Binder design notes: a helical minibinder against the ribonuclease P protein component

The surface covered here lies on the ribonuclease P protein component from Candidatus Kaiserbacteria (the sequence may be one domain of it), a protein that in bacteria assists the RNA enzyme that trims precursor tRNAs. One target helix contributes R10, F13, T14, F17 and K18, and another contributes R59. Strand residues R22, Q24, A29, V42, V43 and I83 lie alongside, and the loops add V44, G45, K46, K47 and K85. The surface is therefore strongly basic, with a greasy patch around F13, F17, V43 and I83.

Target sequence: MFNKKQRLSRSQFTEYFKKGKRFQTPELALVYNIGTPFSMSVVVGKKVFKNAVDRNRLRRRIYSASKRYFDTKGVFSGSYIIITKPPASKLTRLGTIIVTEQILSKITDRTTS

The binder was an 85-residue helical minibinder. Its helices 1 and 3 made most of the modelled contacts, with helix 4 reaching the lysine loop.

Starting sequence: NPEELVEEVKDLMFRAIENARRGEGVEEAIRELKELAGKLSPEELAEVLEFAKEFKAYIEYMSDDEALEEVAEKFIEILKEALEQ

A model of the two together, with the target as the first chain:
């Protein structure tokens, strides 16, 4: 999890989750909202892993990869919600980094140059 | 118009979960979902089905409440059936 300043309230999460623009890979979905204060959330459902320990581990891996990517790209605004799909259960540590960067690049590369 | 129907489905899912959280029945929401699904194109049905799967993951993230998770799963089942028809 990001620090308290970067956490969404339940009502903010609900609004952004419902209204955000969606991007997909086989393993992940990304819900993006432009023009908001920066926030990052990672959702791992029970279809990916039935036990909480595995879900928490995957969540932390995606969160860490995302934070590094955003710090490298200098991203300071927008709401990013990553949702895992069942194929994510097969991701290695390296695969998690690659797929996380892949889906986030769908937003950051639109603004390149 | 079609874009409004997709938004109605999304709104219905959130309202149904709030009703279920208060211990209210969801039979009316299920009936409404079936009716709305019948008005959607296959492309719109595929979109709302993906949303329903994401929504179930969200419910699992927000709570460890099996009753709410079952309601979300029922939405997925209804949408899958509608897409297969």
């Amino acid at each position: 999890m990001f620090n308290k300043k970067q956490r969404l309230s339940r009502s903010q999460f609900t609004e952004y989750f419902k209204k955000g623009k969606r991007f997909q890979t086989p393993e992940l979905a990304l819900v993006y909202n432009i023009g908001t204060p920066f926030s990052m959330s990672v959702v791992v459902g029970k279809k990916v892993f039935k036990n909480a320990v595995d879900r928490n581990r995957l969540r932390r891996r995606i969160y860490s990869a995302s934070k590094r990517y955003f710090d490298t790209k200098g991203v300071f605004s927008g709401s990013y919600i990553i949702i895992t799909k069942p194929p994510a259960s097969k991701l290695t540590r390296l695969g998690t980094i690659i797929v996380t960067e892949q889906i986030l690049s769908k937003i950051t590369d639109r603004t390149t140059s | 118009n079609p874009e409004e129907l997709v938004e109605e489905v999304k709104d219905l899912m959130f309202r149904a979960i709030e009703n279920a959280r208060r211990g209210e029945g969801v039979e009316e929401a299920i009936r409404e979902l079936k009716e709305l699904a019948g008005k959607l194109s296959p492309e719109e049905l595929a979109e709302v089905l993906e949303f329903a799967k994401e929504f179930k993951a969200y419910i699992e993230y927000m709570s460890d409440d099996e009753a709410l998770e079952e309601v979300a799963e029922k939405f997925i089942e209804i949408l899958k059936e509608a897409l297969e028809q």

All structures and binding outcomes below came from a structure prediction model, not from measurement, and whether any of these designs binds in reality is unknown. Each variant was compared with the parent sequence, meaning the best design up to that point.

The first variant carried E54→K on helix 3. In the parent sequence, E54 lay against target F17 and I83, formed a salt bridge with R22 and hydrogen-bonded to Q24. Once E54→K was introduced, the predicted interaction between binder and target weakened greatly, and the parent sequence was kept. The model gave no trustworthy placement for the variant, so its contacts cannot be read. A likely reason is charge: lysine would bring a positive group to a site where glutamate had paired with target R22.

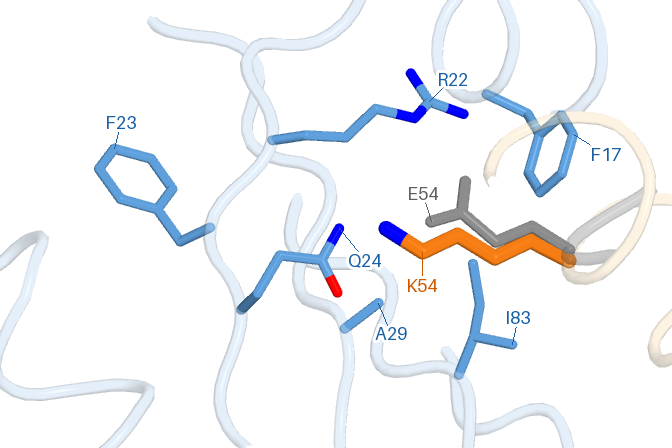
Close-up of E54→K laid onto the earlier design's pose, with the old side chain gray, the new one orange and target residues including F17, R22, Q24 and I83 blue. Dashes in these pictures mark polar contacts in a single prediction; only those that persist from model to model count as bonds in the text.

The next variant carried F14→Y on helix 1. F14 had packed against target T14, F17 and K18. The predicted change in binding for F14→Y was a plain decrease, and the parent sequence stayed in place. Y14 still touched T14 and K18 but no longer F17. The added hydroxyl may have suited this greasy contact poorly.

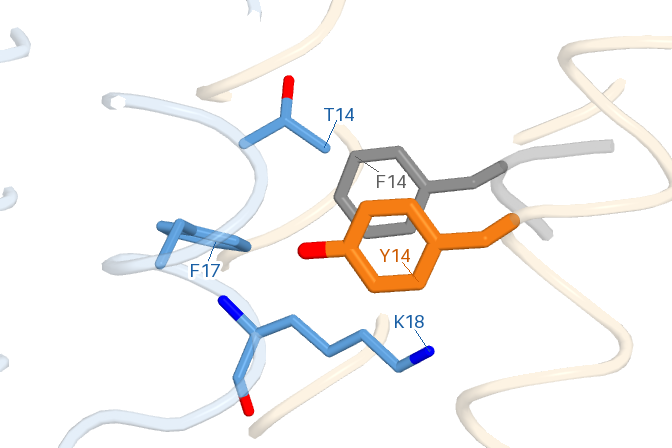
Close-up of F14→Y with target T14, F17 and K18.

M62→E came next, on helix 3, where M62 had rested against target R10. The modelled complex suggested that M62→E, versus the parent sequence, tightened binding to the target by a clear margin, so it was carried forward. E62 formed a salt bridge with R10. An acidic side chain probably suits an arginine better than a neutral, greasy one does.

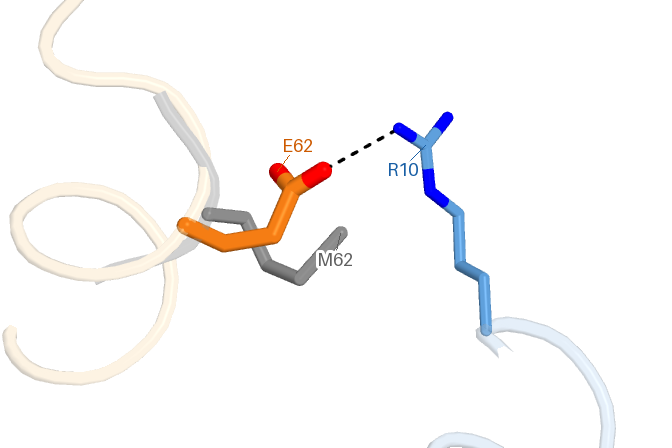
Close-up of M62→E with target R10.

In the following variant, D11→W replaced an aspartate on helix 1 that had formed a salt bridge with target K18. Versus the parent sequence, the D11→W variant was predicted to be much the weaker binder, and it was dropped. W11 made only marginal contact with K18. The large, uncharged ring could not replace the lost charge pairing, which may account for the drop.

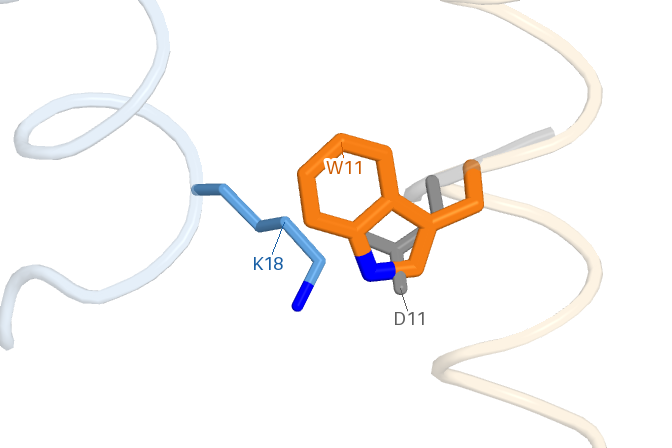
Close-up of D11→W with target K18.

Y61→Q changed a helix 3 residue that had packed against target V43. With Y61→Q in place, predicted binding rose clearly, and the substitution joined the parent sequence. Q61 still packed on V43, and its side chain now hydrogen-bonded to the backbone of V42 and V44 and to R59. A polar side chain able to form such bonds probably suits this strand edge better than a bulky aromatic one. The E62 salt bridge with R10 was absent from this model, so that contact was not a constant feature.

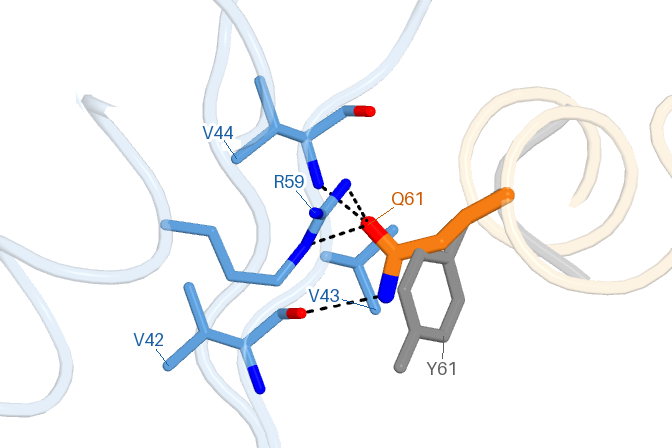
Close-up of Y61→Q with target V42, V43, V44 and R59.

Two helix 3 substitutions were then made together, E54→D and Q61→E. E54 had packed on target F17, A29 and I83 and paired with R22, while Q61 held the contacts just described. In silico, the pair was expected to lower affinity for the target, plainly though not drastically, and the parent sequence was retained. D54 kept its salt bridge with R22 but lost A29. E61 gained a salt bridge with R59 but lost the hydrogen bonds to the V42 and V44 backbone. Those losses may outweigh the new charge pair, though the variant cannot say which substitution did the harm.

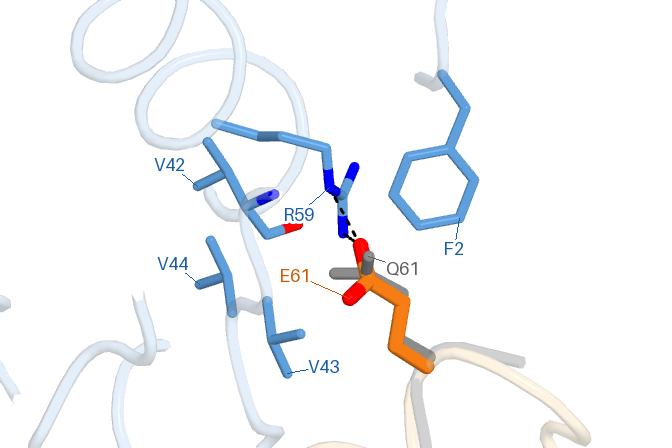
Close-up of Q61→E with target residues including V42, V43, V44 and R59.

R21→W replaced a helix 1 arginine that sat near target R10, positive beside positive. Once R21→W was introduced, the predicted interaction with the target weakened greatly, and the parent sequence was kept. W21 packed on R10 and the like charges were gone, so the listed contacts do not explain the drop.

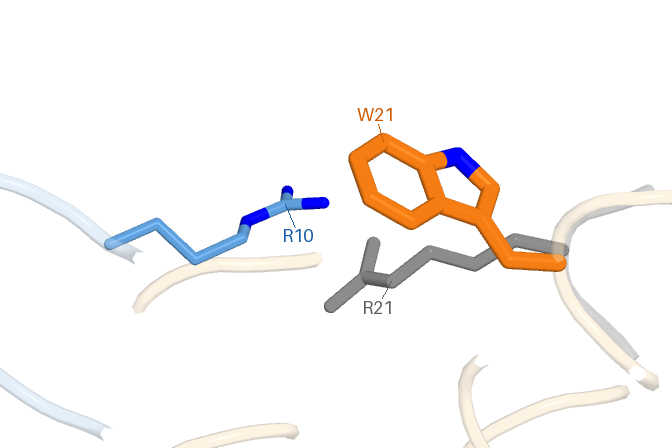
Close-up of R21→W with target R10.

F14 was revisited with F14→Q. The phenylalanine still packed on target T14, F17 and K18 in this parent sequence. The predicted change in binding for F14→Q was close to none, and the substitution was not adopted. Q14 hydrogen-bonded to the backbone of T14 but lost F17 and K18. The new polar contact may have offset the lost packing.

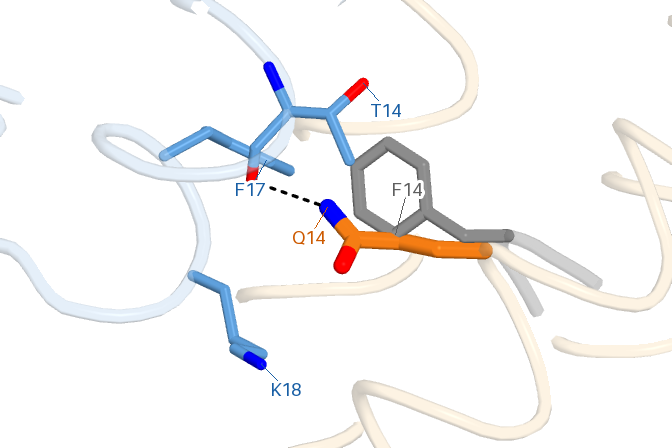
Close-up of F14→Q with target T14, F17 and K18.

E60→N altered a helix 3 glutamate that packed on target G45 and K46 and hydrogen-bonded to the K46 backbone. The modelled complex suggested that E60→N, versus the parent sequence, loosened binding to the target severely, so the variant was discarded. N60 kept only its packing on K46. Asparagine is shorter and carries no charge, which probably makes it a poor match for a lysine-rich loop.

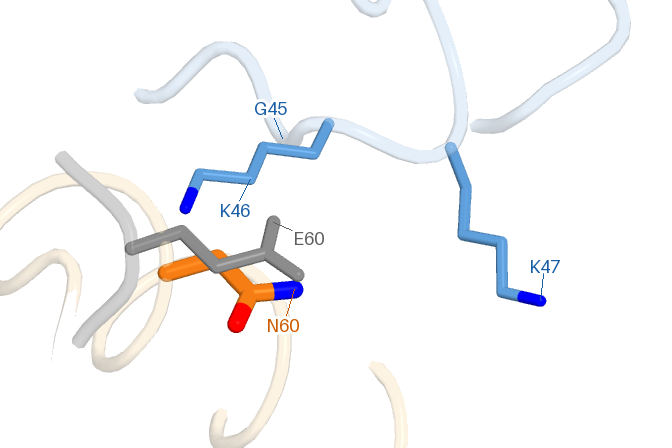
Close-up of E60→N with target G45, K46 and K47.

Two neighbouring helix 3 residues changed together in the next variant, F55→Y and K56→Q. F55 had packed on target F17, while K56 had no steady target contact. Versus the parent sequence, the double variant was predicted to be clearly the stronger binder, and both substitutions were carried forward. Y55 still packed on F17, and Q56 only grazed K47. Elsewhere, E7 of the binder now paired with target K18. Removing a positive charge near the lysine loop may have helped, but the two substitutions were not separated.

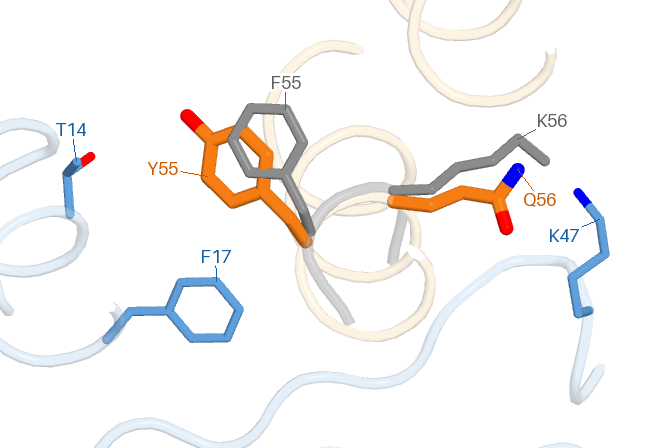
Close-up of F55→Y and K56→Q with target T14, F17 and K47.

E18→D and R21→W were then combined on helix 1. E18 had formed a salt bridge with target R10, and R21 had packed on the same arginine despite its like charge. With both in place, predicted binding fell plainly, and the parent sequence was kept. D18 held the salt bridge and W21 still packed on R10, so the contacts again leave the loss unexplained.

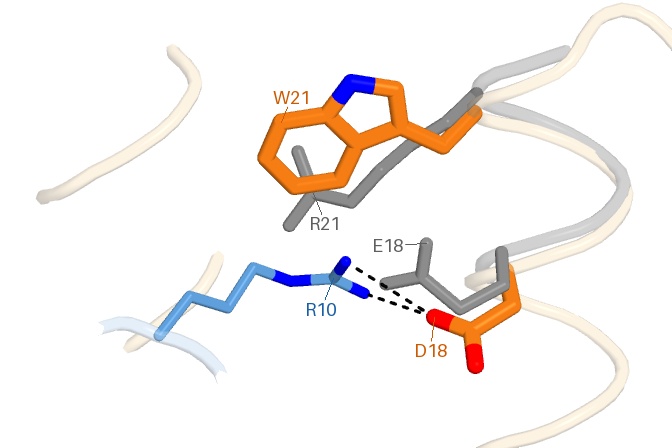
Close-up of R21→W and E18→D with target R10.

F14→Q was tried again, now in the newer parent sequence, where F14 again packed on target T14, F17 and K18. In silico, F14→Q was expected to lower affinity for the target by a plain margin, and it was not kept. Q14 bonded to the T14 backbone as before and again lost F17 and K18. Here the polar contact apparently did not make up for the lost packing.

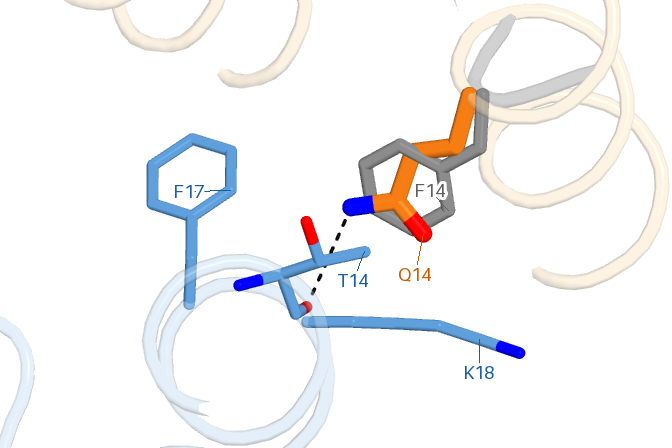
Close-up of F14→Q in the newer parent sequence, with target T14, F17 and K18.

E18→D was next made alone, shortening the side chain that had paired with target R10. Once E18→D was introduced, the predicted interaction persisted essentially unaltered, and the parent sequence stayed. D18 had no steady target contact, so the salt bridge appears dispensable in this context.

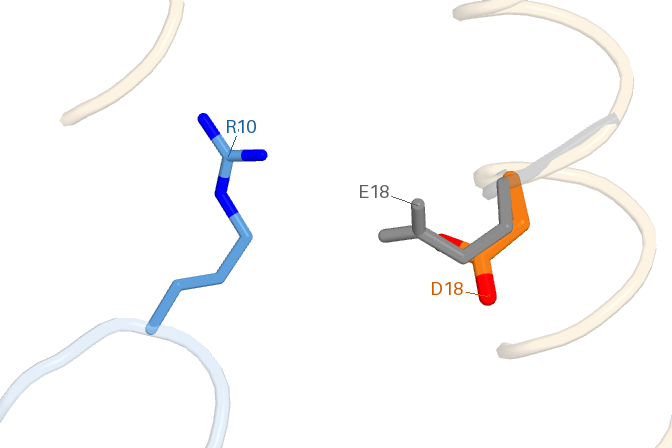
Close-up of E18→D alone, with target R10.

F14→L swapped the aromatic ring that touched target T14, F17 and K18 for a smaller greasy side chain. The predicted change in binding for F14→L was roughly nil, and the parent sequence was retained. L14 kept T14 and K18 but lost F17. Its greasy character may be enough here without a ring.

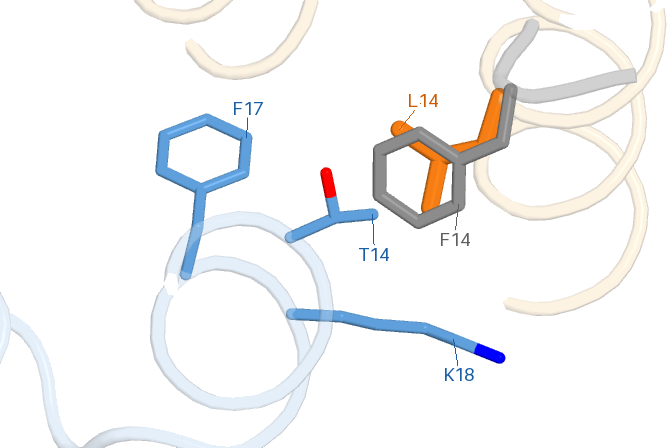
Close-up of F14→L with target T14, F17 and K18.

F14→Y was also repeated in the newer parent sequence, with F14 making the same three target contacts. The modelled complex suggested that F14→Y, versus the parent sequence, left binding to the target about level, and the substitution was not adopted. Y14 kept T14, F17 and K18 and added a hydrogen bond to the T14 backbone. Retaining the contact with F17 may be why it fared better here than in its earlier trial.

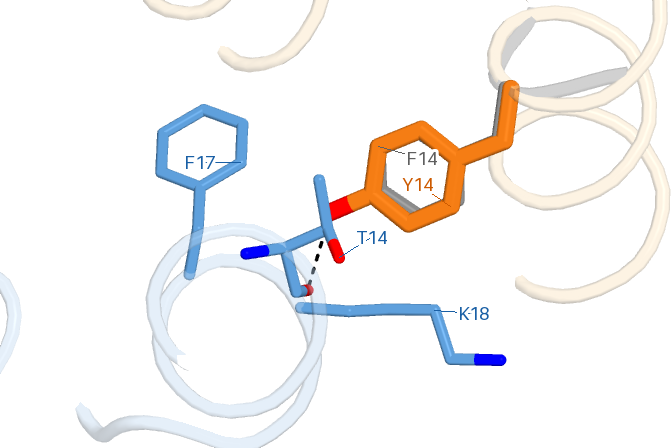
Close-up of F14→Y in the newer parent sequence, with target T14, F17 and K18.

Y55→H changed the helix 3 tyrosine that packed on target F17. Versus the parent sequence, the Y55→H variant was predicted to be plainly the weaker binder, and it was set aside. H55 still packed on F17, but the E7 salt bridge with K18 disappeared. Histidine is the more polar ring, which may suit a phenylalanine neighbour less well.

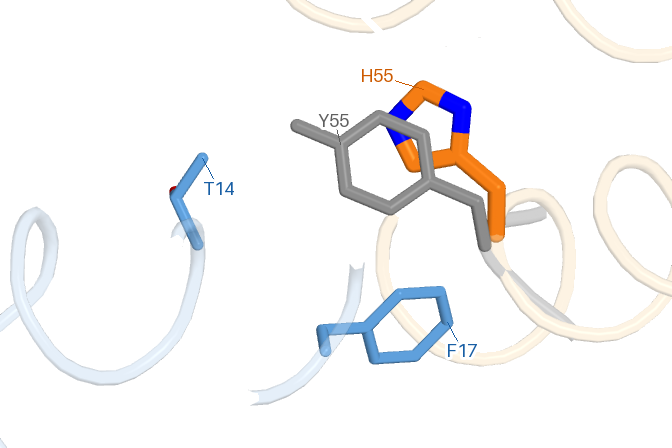
Close-up of Y55→H with target T14 and F17.

R31→A on helix 2 and K53→E on helix 3 were made together, at positions with no steady target contact. With both in place, predicted binding stayed about level, and the parent sequence was kept. Neither new residue reached the target, which fits the result.

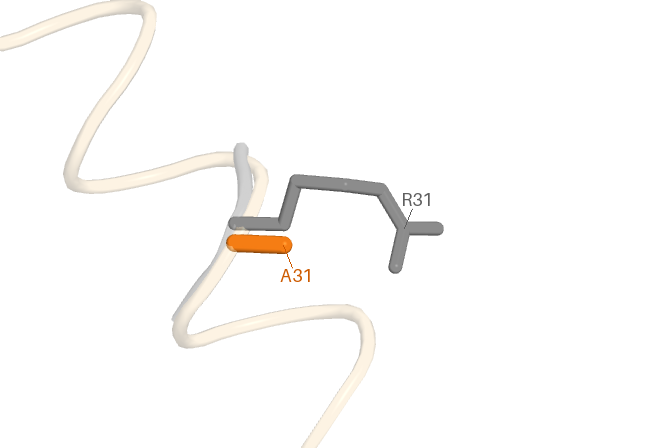
Close-up of R31→A, where no target residue is close enough to be drawn.

E69→Q removed the charge from a helix 4 residue that packed on target K46 and formed a salt bridge with it. In silico, E69→Q was expected to leave affinity for the target nearly unchanged, and it was not carried forward. Q69 made only slight contact with K46. Binder residues E60 and D64 also engage K46 in the parent sequence, which may cushion the loss.

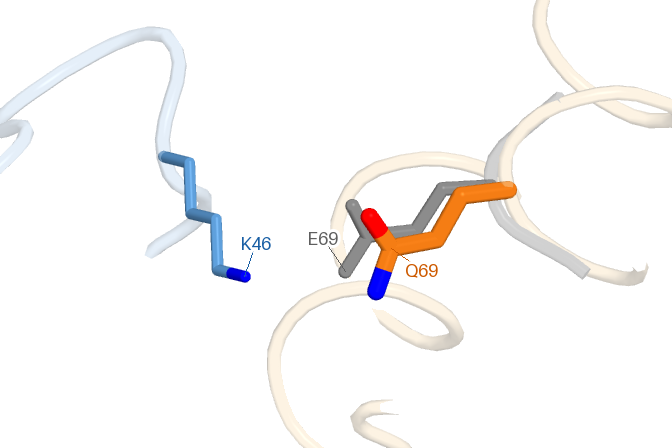
Close-up of E69→Q with target K46.

The overall best was the parent sequence carrying M62→E, Y61→Q, F55→Y and K56→Q, predicted to bind far better than the starting design.

Final sequence: NPEELVEEVKDLMFRAIENARRGEGVEEAIRELKELAGKLSPEELAEVLEFAKEYQAYIEQESDDEALEEVAEKFIEILKEALEQ

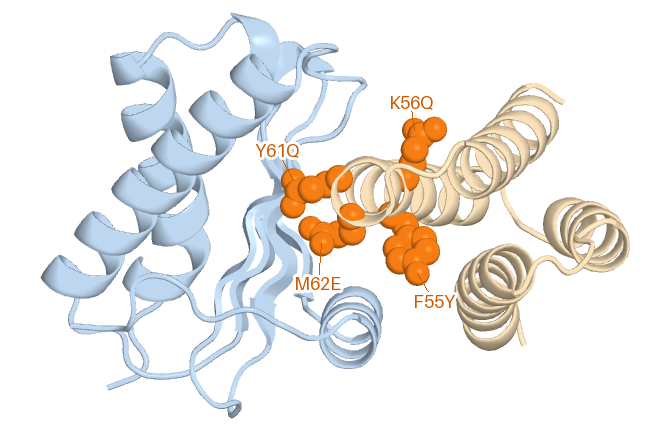
The whole final complex, target pale blue and binder pale orange, with side chains that differ from the start shown as orange spheres.

Taken together, the predictions favor a binder that answers this basic surface with well-placed acids and keeps a greasy core over target F17. At position 54 they favor glutamate, beside R22 and F17, and lysine there should be avoided. Position 11 wants an acid for K18 rather than a bulky neutral ring, and position 60 wants glutamate for the K46 loop. Acids at 18 and 69 look more forgiving, since E18→D and E69→Q each changed little.

Position 61 favors glutamine over tyrosine, as it can hydrogen-bond along the V42 to V44 strand edge. Glutamate there remains doubtful, having been tested only alongside E54→D. Position 62 favored glutamate over methionine, although its contact with R10 came and went. Position 14 tolerates some change, but nothing tried there beat phenylalanine, and glutamine and tyrosine fared differently in different parent sequences. At 55, tyrosine is favored over histidine, while its edge over phenylalanine is unproven because K56→Q came with it. Tryptophan at 21 is best avoided: it accompanied a loss both times, for reasons the contacts do not show.